The target is a type II toxin-antitoxin system RelE/ParE family toxin from Chlorobium: MKYRIVSLAAEDLAGAVNYYEAQRAGLGSDFLDEFEASLDRICQCPDAWREVSHNHRRHLFRRFPYAVLYYNDGNEIIVSGVMNLRMDPEKQRQRIERM

The starting binder is a nanobody (VHH): QVQLQESGGGLVQAGGSLRLSCAVSGSIVSDLFMDWYRQAPGKQRELVASLFRGGITIYADSVKGRFTITRDNAKNTVYLQMNSLKPEDTAVYYCHALKIDPDEANTYEHYWGQGTQVTVSS

Here is the predicted structure of the unmutated complex.
């Protein structure tokens, strides 16, 4: 299944990668590996993961406190966010509602 | 279901040391992302230290080199060792856990302790 990453999600990803690389060399690369593994699972089984709003779903990372936010537009997977799960629950809700 | 119980707060002289404990029940501590947050009067709650279930540790810049987060799996407890304490470290310290179940329930949950006061006098 094809996928596309919207600009806001690409910014989320770059921000997380830069943050973790600054904490320890190689940790940003580990984050990217997790993101790619998450996309792999999403593209293999797009409907398997928890729905968080109308047609929007999330896929939780195992090694980092993050999730991929996405939806299926009928032809491809749209990655709409890479969300920090330690964020204030109200801010998380607001982020999901803007999608 | 997960419960966090903090202890070890109190009054300490500047330059002194204190060890906070966070006893965890309802889950194995090594399966959780464990954090210490603090909140000083009139300030926002801020992340102090984090210990990922994989063993990665992260510290706020203001505490690097002075604070150490550790885990004792046998006691199911997380510690925050605070050395070289400053008056600016005065705050309520909160233990926090994030439980992520990506494969089974595909859920995550936050758990908070009640907080413990740390007061550093000059």
């Amino acid at each position: 299944m094809k996928y596309r990453i919207v600009s806001l999600a690409a910014e989320d990803l770059a921000g997380a990668v830069n943050y973790y690389e600054a904490q320890r060399a190689g940790l940003g690369s580990d984050f990217l590996d997790e993101f790619e593994a998450s996309l792999d699972r999403i593209c293999q089984c797009p409907d398997a993961w928890r729905e968080v709003s109308h047609n929007h779903r999330r896929h939780l990372f195992r090694r980092f406190p993050y999730a991929v936010l996405y939806y299926n537009d009928g032809n491809e997977i749209i990655v709409s966010g890479v969300m920090n799960l330690r964020m204030d629950p109200e801010k998380q809700r607001q982020r999901i509602e803007r999608m | 279901q997960v419960q966090l119980q903090e202890s070890g707060g109190g009054l300490v002289q500047a330059g002194g040391s204190l060890r906070l404990s966070c006893a965890v029940s309802g889950s194995i501590v090594s399966d959780l992302f464990m954090d210490w947050y603090r909140q000083a009067p009139g300030k926002q709650r801020e992340l102090v230290a984090s210990l990922f279930r994989g063993g990665i540790t992260i510290y706020a810049d203001s505490v690097k080199g002075r604070f150490t987060i550790t885990r004792d799996n046998a006691k199911n407890t997380v510690y925050l060792q605070m050395n070289s304490l400053k008056p600016e470290d005065t705050a309520v310290y909160y233990c926090h856990a994030l439980k992520i179940d990506p494969d089974e329930a595909n859920t995550y949950e936050h758990y908070w302790g009640q907080g413990t006061q740390v007061t550093v006098s000059s």

Residues are numbered sequentially along each chain, without an antibody numbering scheme. All structures and binding outcomes here come from a model, and none from a measurement.

The site on the target includes helix residues Y20, Q23, L27 and Q92, strand residues R58 and L60, and loops carrying R50, R62 through P65, L85 and R86. It mixes hydrophobic surface with positive charge. In the starting design, the binder's CDR1 packs F33 against the target's R63, F64 and P65 and pairs D35 with its R86. CDR2 extends toward the target's Y20, Q23 and L27, while CDR3 lies across its R50, R58, L60, R62 and L85. Each edit is made to the binder, on the best design so far.

Is T107D a gain, a loss or neutral for binding? A predicted gain. In CDR3, the binder's T107 only grazes the target's R50, R58 and L60. Aspartate packs against R50 and forms salt bridges with R50 and R58. The likely benefit is a negative charge placed beside positive side chains that threonine leaves largely unused. The edit is carried forward in the new best design so far.

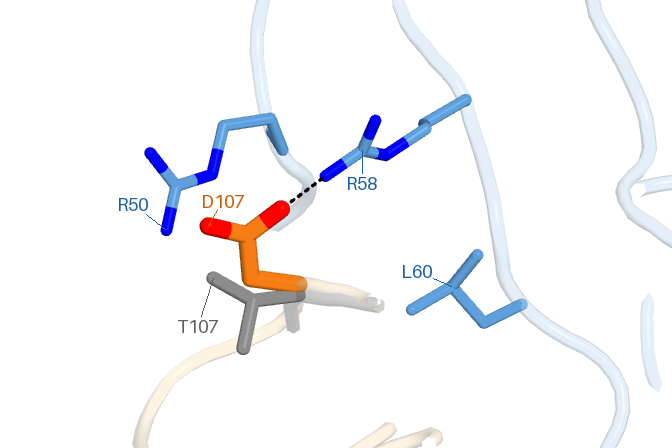
T107D is shown with the old side chain in gray, the new one in orange, and the target's R50, R58 and L60 in blue. In every panel, a dashed line is a polar contact in that particular model; the discussion ignores those that don't recur across predictions.

Does D107G come out better, worse or tied? Far worse, the model predicts. Glycine gives up the packing and salt bridges, hardly reaching the target's R50, R58 or L60. Elsewhere, the binder's D103 loses its salt bridge to target R62, and its I100 and H110 lose packing on target P65 and R86. Removing the charge while making the backbone more flexible may unsettle much of CDR3. D107 stays.

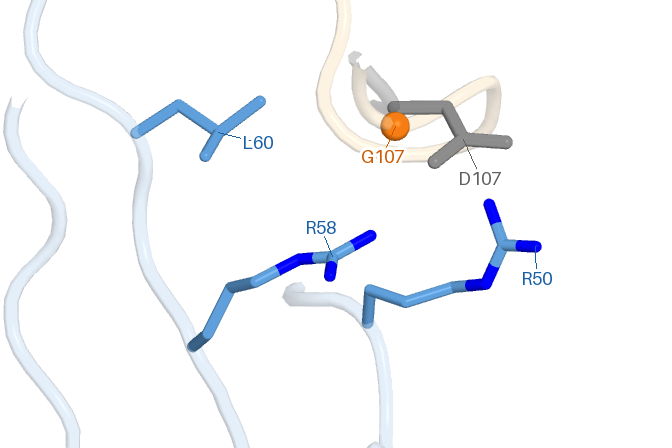
D107G is shown with the target's R50, R58 and L60.

Is the effect of F52Y on affinity enhancing, neutral or detrimental? It is computed to be enhancing. The binder's F52, in CDR2, packs against the target's Y20, F64 and P65. Tyrosine keeps that packing and adds a hydrogen bond to Y20, so it appears to suit a hydrophobic patch with a polar edge. The binder's I56 also gains packing on target F64, and its P102 on target L60 and R62, although its Y108 loses packing on target Q92. The best design so far now carries T107D+F52Y.

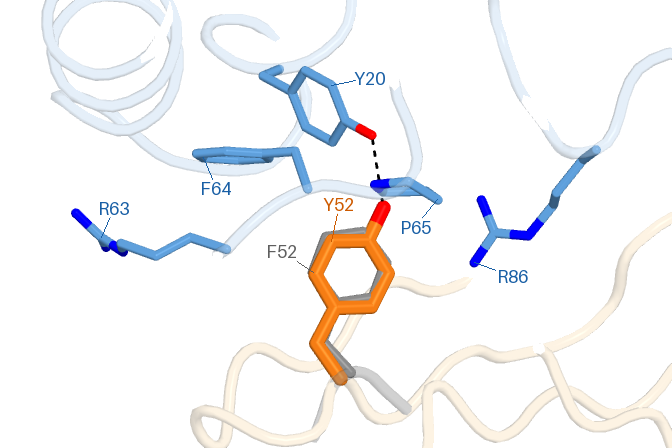
F52Y is shown with the target's Y20, R63, F64, P65 and R86.

What does S50G do to binding? Predicted binding is greatly reduced. The binder's S50, in CDR2, hydrogen-bonds to the target's R86, whereas glycine holds no lasting contact. The binder's Y52 also loses its hydrogen bond to target Y20 and its packing on Y20 and F64. A new backbone hydrogen bond from binder Y59 to target Q23 does not compensate. Serine may help position its neighbours as well as engage the arginine, and it is kept.

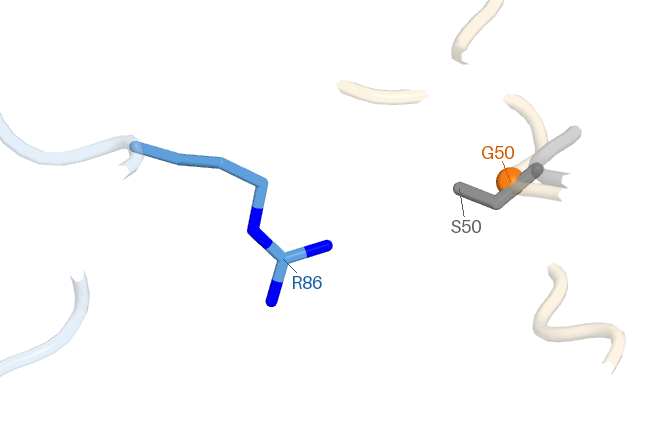
S50G is shown with the target's R86.

Does D107F count as a gain, a loss or neutral? A loss, as modelled. In the best design so far, D107 packs on the target's R50 and holds a salt bridge to its R58. Phenylalanine, for all its size, only brushes these residues and L60, though binder N106 picks up a hydrogen bond to the backbone of target R58. Together with threonine and glycine, this suggests that the position rewards negative charge more than bulk. Aspartate remains.

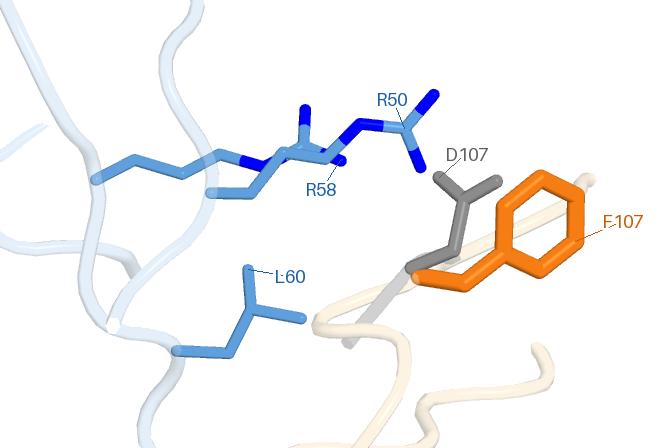
D107F is shown with the target's R50, R58 and L60.

Is Y52A better, worse or a tie? It is predicted to be worse. Tyrosine's hydrogen bond to the target's Y20 and its packing on Y20, F64 and P65 all disappear, leaving alanine in faint contact with target R63. The binder's D35 gains packing on target R86, but a methyl group seems too short to cover the patch that the ring occupies. Y52 is retained.

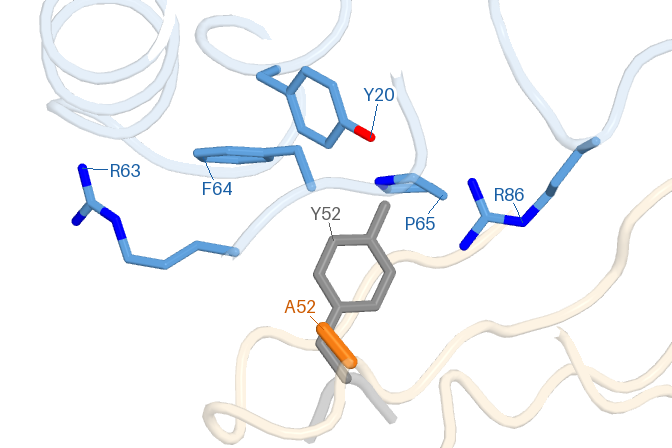
Y52A is shown with the target's Y20, R63, F64, P65 and R86.

Does I56V enhance affinity, harm it or leave it alone? The computed effect is about neutral. The binder's I56, in CDR2, packs on the target's L27 and F64. Valine, one carbon smaller, still reaches L27 but no longer F64, which suggests that this particular contact with F64 adds little. With no clear advantage, the edit is not carried forward.

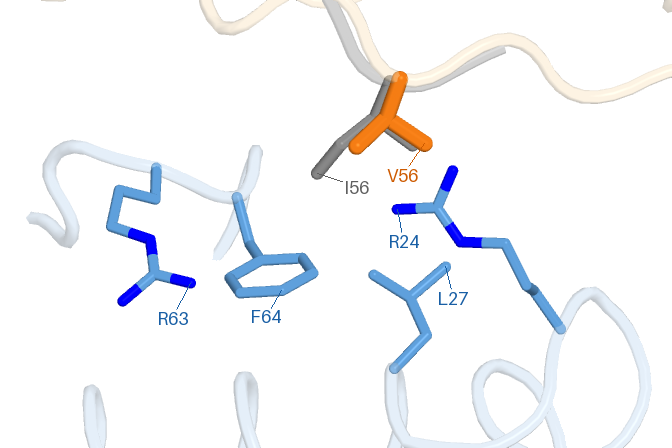
I56V is shown with the target's R24, L27, R63 and F64.

What is the consequence of I100Y for binding? Predicted binding is essentially unaltered. In CDR3, I100 packs on the target's L60, P65 and L85. Tyrosine keeps L60 and L85, loses P65, and hydrogen-bonds to the backbone of target F61 and F64, while binder D35 gains packing on target R86. However, the binder's P102 comes off target L60, and its A105 and N106 lose their backbone hydrogen bonds to target R50. The gains and losses may simply cancel, and I100 stays.

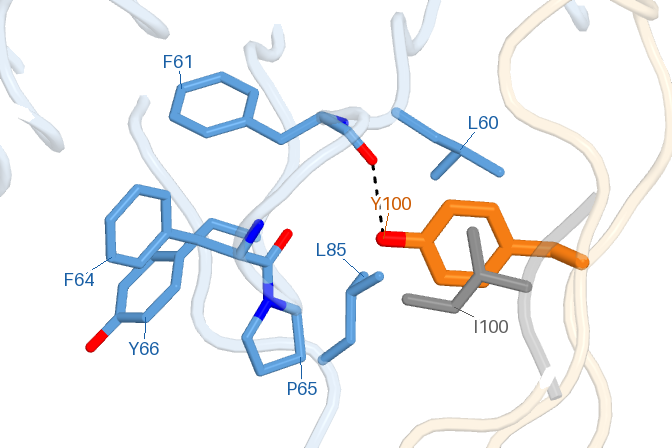
I100Y is shown with the target's L60, F61, F64, P65, Y66 and L85.

Is Y52L a gain, a loss or neutral? The model predicts a loss. Leucine packs on the target's F64 but gives up tyrosine's contact with P65 and both its packing and hydrogen bond with Y20. The binder's I56 also shifts its packing from target F64 to R24. Hydrophobicity alone appears insufficient here, probably because a branched chain lacks the ring's reach and flat face. Tyrosine is kept.

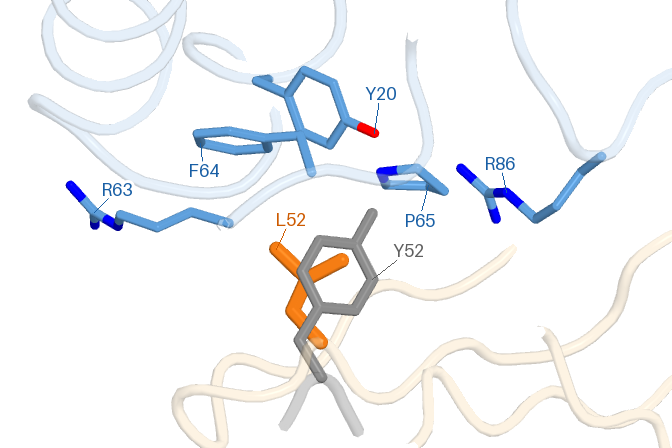
Y52L is shown with the target's Y20, R63, F64, P65 and R86.

Does Y52K fare better, worse or the same? Far worse, by prediction. The model cannot place this design on the target with confidence, so there are no new contacts to compare with tyrosine's hold on target Y20, F64 and P65. A plausible reason is that lysine replaces the ring with a positive charge, on a hydrophobic patch near the target's R63 and R86. The edit is dropped.

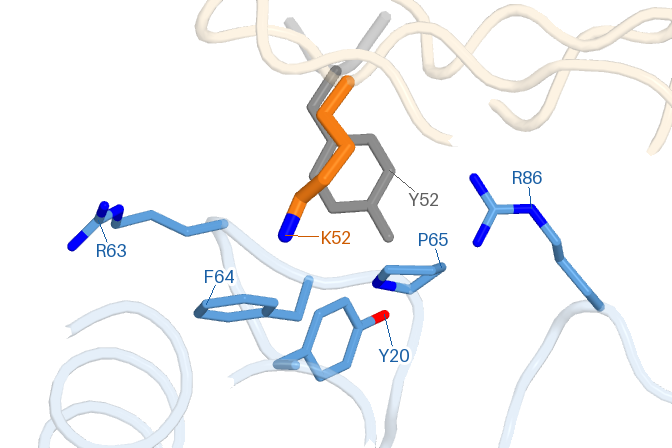
Y52K is shown with the target's Y20, R63, F64, P65 and R86.

Is D35N enhancing, neutral or detrimental for affinity? It is predicted to be strongly detrimental. The binder's D35, in CDR1, forms a salt bridge with the target's R86. With asparagine, no reliable bound arrangement emerges. Since the side chains are nearly the same size and shape, the negative charge is probably what matters, and this pairing may anchor the interface. D35 stays.

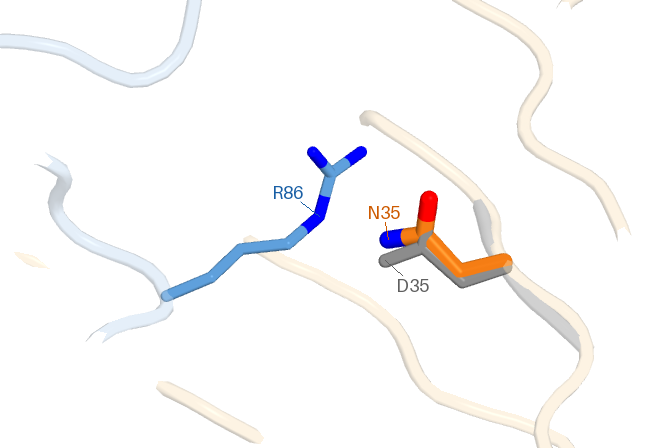
D35N, laid onto the earlier design's pose, is shown with the target's R86.

How does binding respond to Y108W? It is reduced in the prediction. The binder's Y108, in CDR3, packs on the target's R58, L60 and L85 and hydrogen-bonds to its Q92. Tryptophan keeps all of this and adds packing on M83 and Q92. The binder's D35 and Y52 also gain packing on target R86, and its H110 on target P89, while its N106 loses a backbone hydrogen bond to target R50. These contacts do not readily explain the decline, a reminder that touching more of the target need not help. Y108 remains.

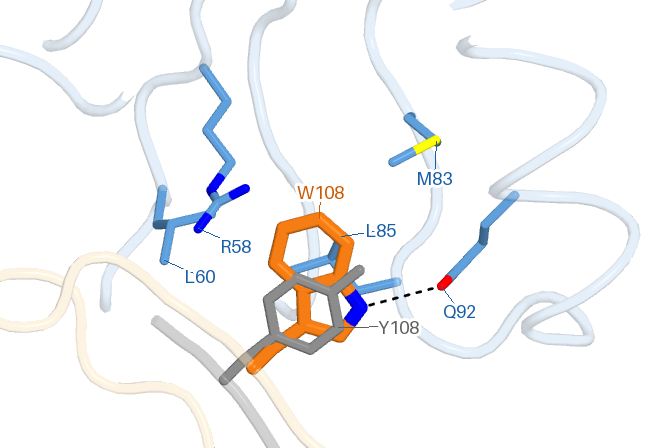
Y108W is shown with the target's R58, L60, M83, L85 and Q92.

Does S50T bring a gain, a loss or no change? A large predicted loss. Threonine keeps serine's hydrogen bond to the target's R86, and the only contact lost is binder I56 packing on target F64. That hardly explains the result, since I56V loses the same contact without evident cost. Taken with glycine, this suggests a position that needs a hydroxyl but has little room for an extra methyl group. Serine is retained.

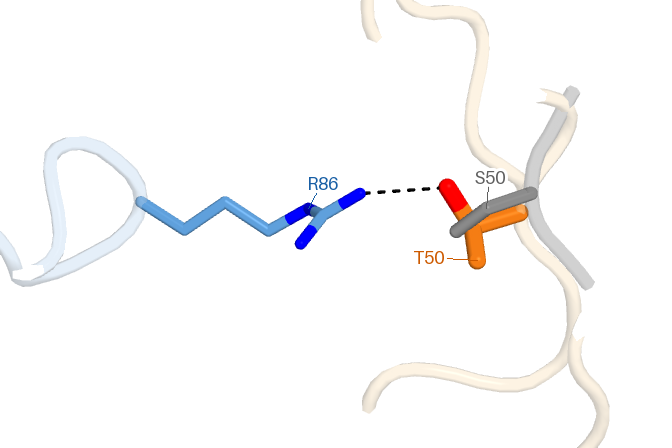
S50T is shown with the target's R86.

Does I58N turn out better, worse or tied? The computed outcome is far worse. The binder's I58, in CDR2, packs against the target's helix at Y20 and Q23, and asparagine keeps only Q23. The binder's I56 also loses packing on target F64, and its N106 on target R50. A polar amide is probably a poor substitute for a hydrophobic side chain against the Y20 ring. I58 stays.

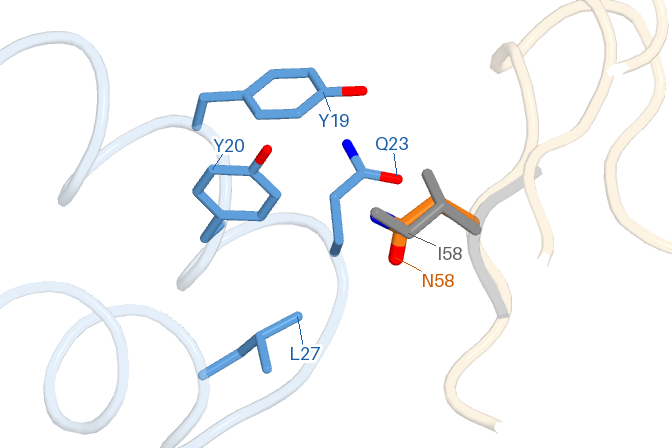
I58N is shown with the target's Y19, Y20, Q23 and L27.

Is Y59F helpful, neutral or harmful to affinity? Roughly neutral, the model predicts. The binder's Y59, in CDR2, makes only glancing contact with the target's Q23, and phenylalanine does the same. The hydroxyl seems to have no part in the interface, unlike the one at binder position 52. The best design so far is unchanged.

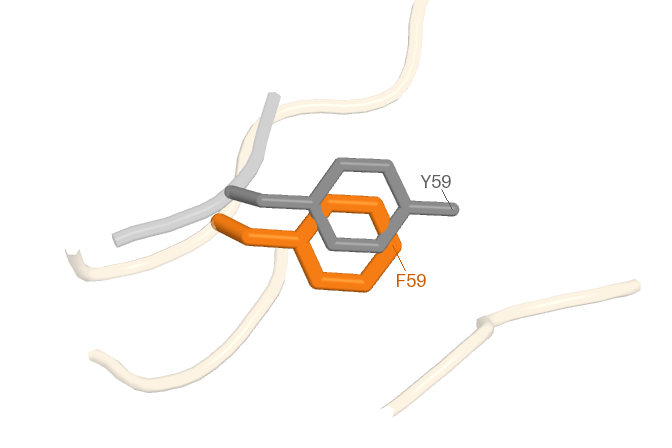
Y59F is shown alone, with no target residue close enough to be drawn.

What follows for binding from N106Y? Predicted binding is reduced. In CDR3, N106 packs on the target's R50 and makes backbone hydrogen bonds to its R50 and R58. Tyrosine keeps the bond to R58 and packs on target W49, but loses its hold on R50. Although binder Y52 gains packing on target R86, the binder's I100 comes off target P65 and L85, and its P102 off target L60. The large ring may pull CDR3 out of position, and the edit is not kept.

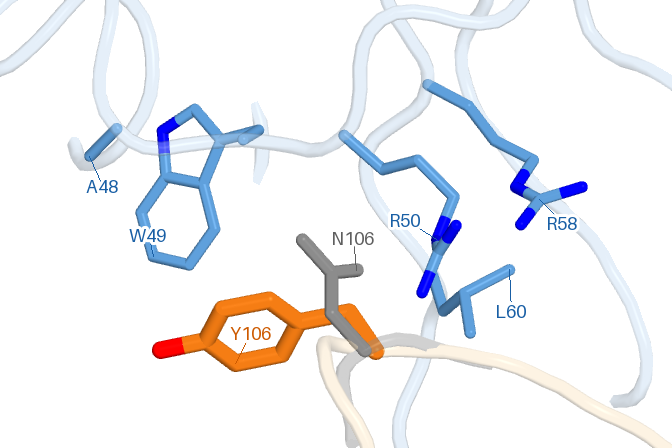
N106Y is shown with the target's A48, W49, R50, R58 and L60.

The best design overall carries T107D+F52Y. Its modelled interface is confident, and it is predicted to bind far better than the start: QVQLQESGGGLVQAGGSLRLSCAVSGSIVSDLFMDWYRQAPGKQRELVASLYRGGITIYADSVKGRFTITRDNAKNTVYLQMNSLKPEDTAVYYCHALKIDPDEANDYEHYWGQGTQVTVSS

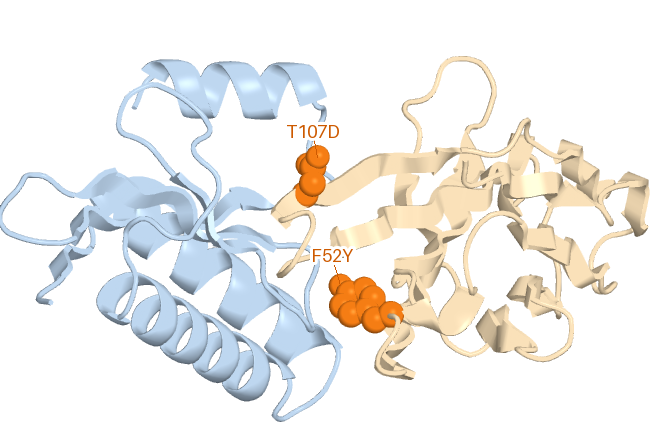
The whole final complex is shown with the target in pale blue, the binder in pale orange, and the side chains that differ from the start as orange spheres.

The predictions favor a binder that meets this target's arginines with negative charge: D35 against target R86, and D107 beside target R50 and R58. The binder's D103 also pairs with target R62, though it is not tested by an edit. On the target's Y20, F64 and P65 patch, they favor an aromatic ring at binder position 52, preferably tyrosine, with hydrophobic I58 nearby and small, polar S50 facing target R86. In CDR3, they favor keeping N106 against target R50 and R58, and Y108 over target L60 and L85.

Binder positions 56, 59 and 100 tolerate the replacements tried, without a predicted benefit. The changes to avoid are removing the charge at 35 or 107, putting a small, aliphatic or positive side chain at 52, shrinking or enlarging serine at 50, making 58 polar, and adding bulk at 106 or 108.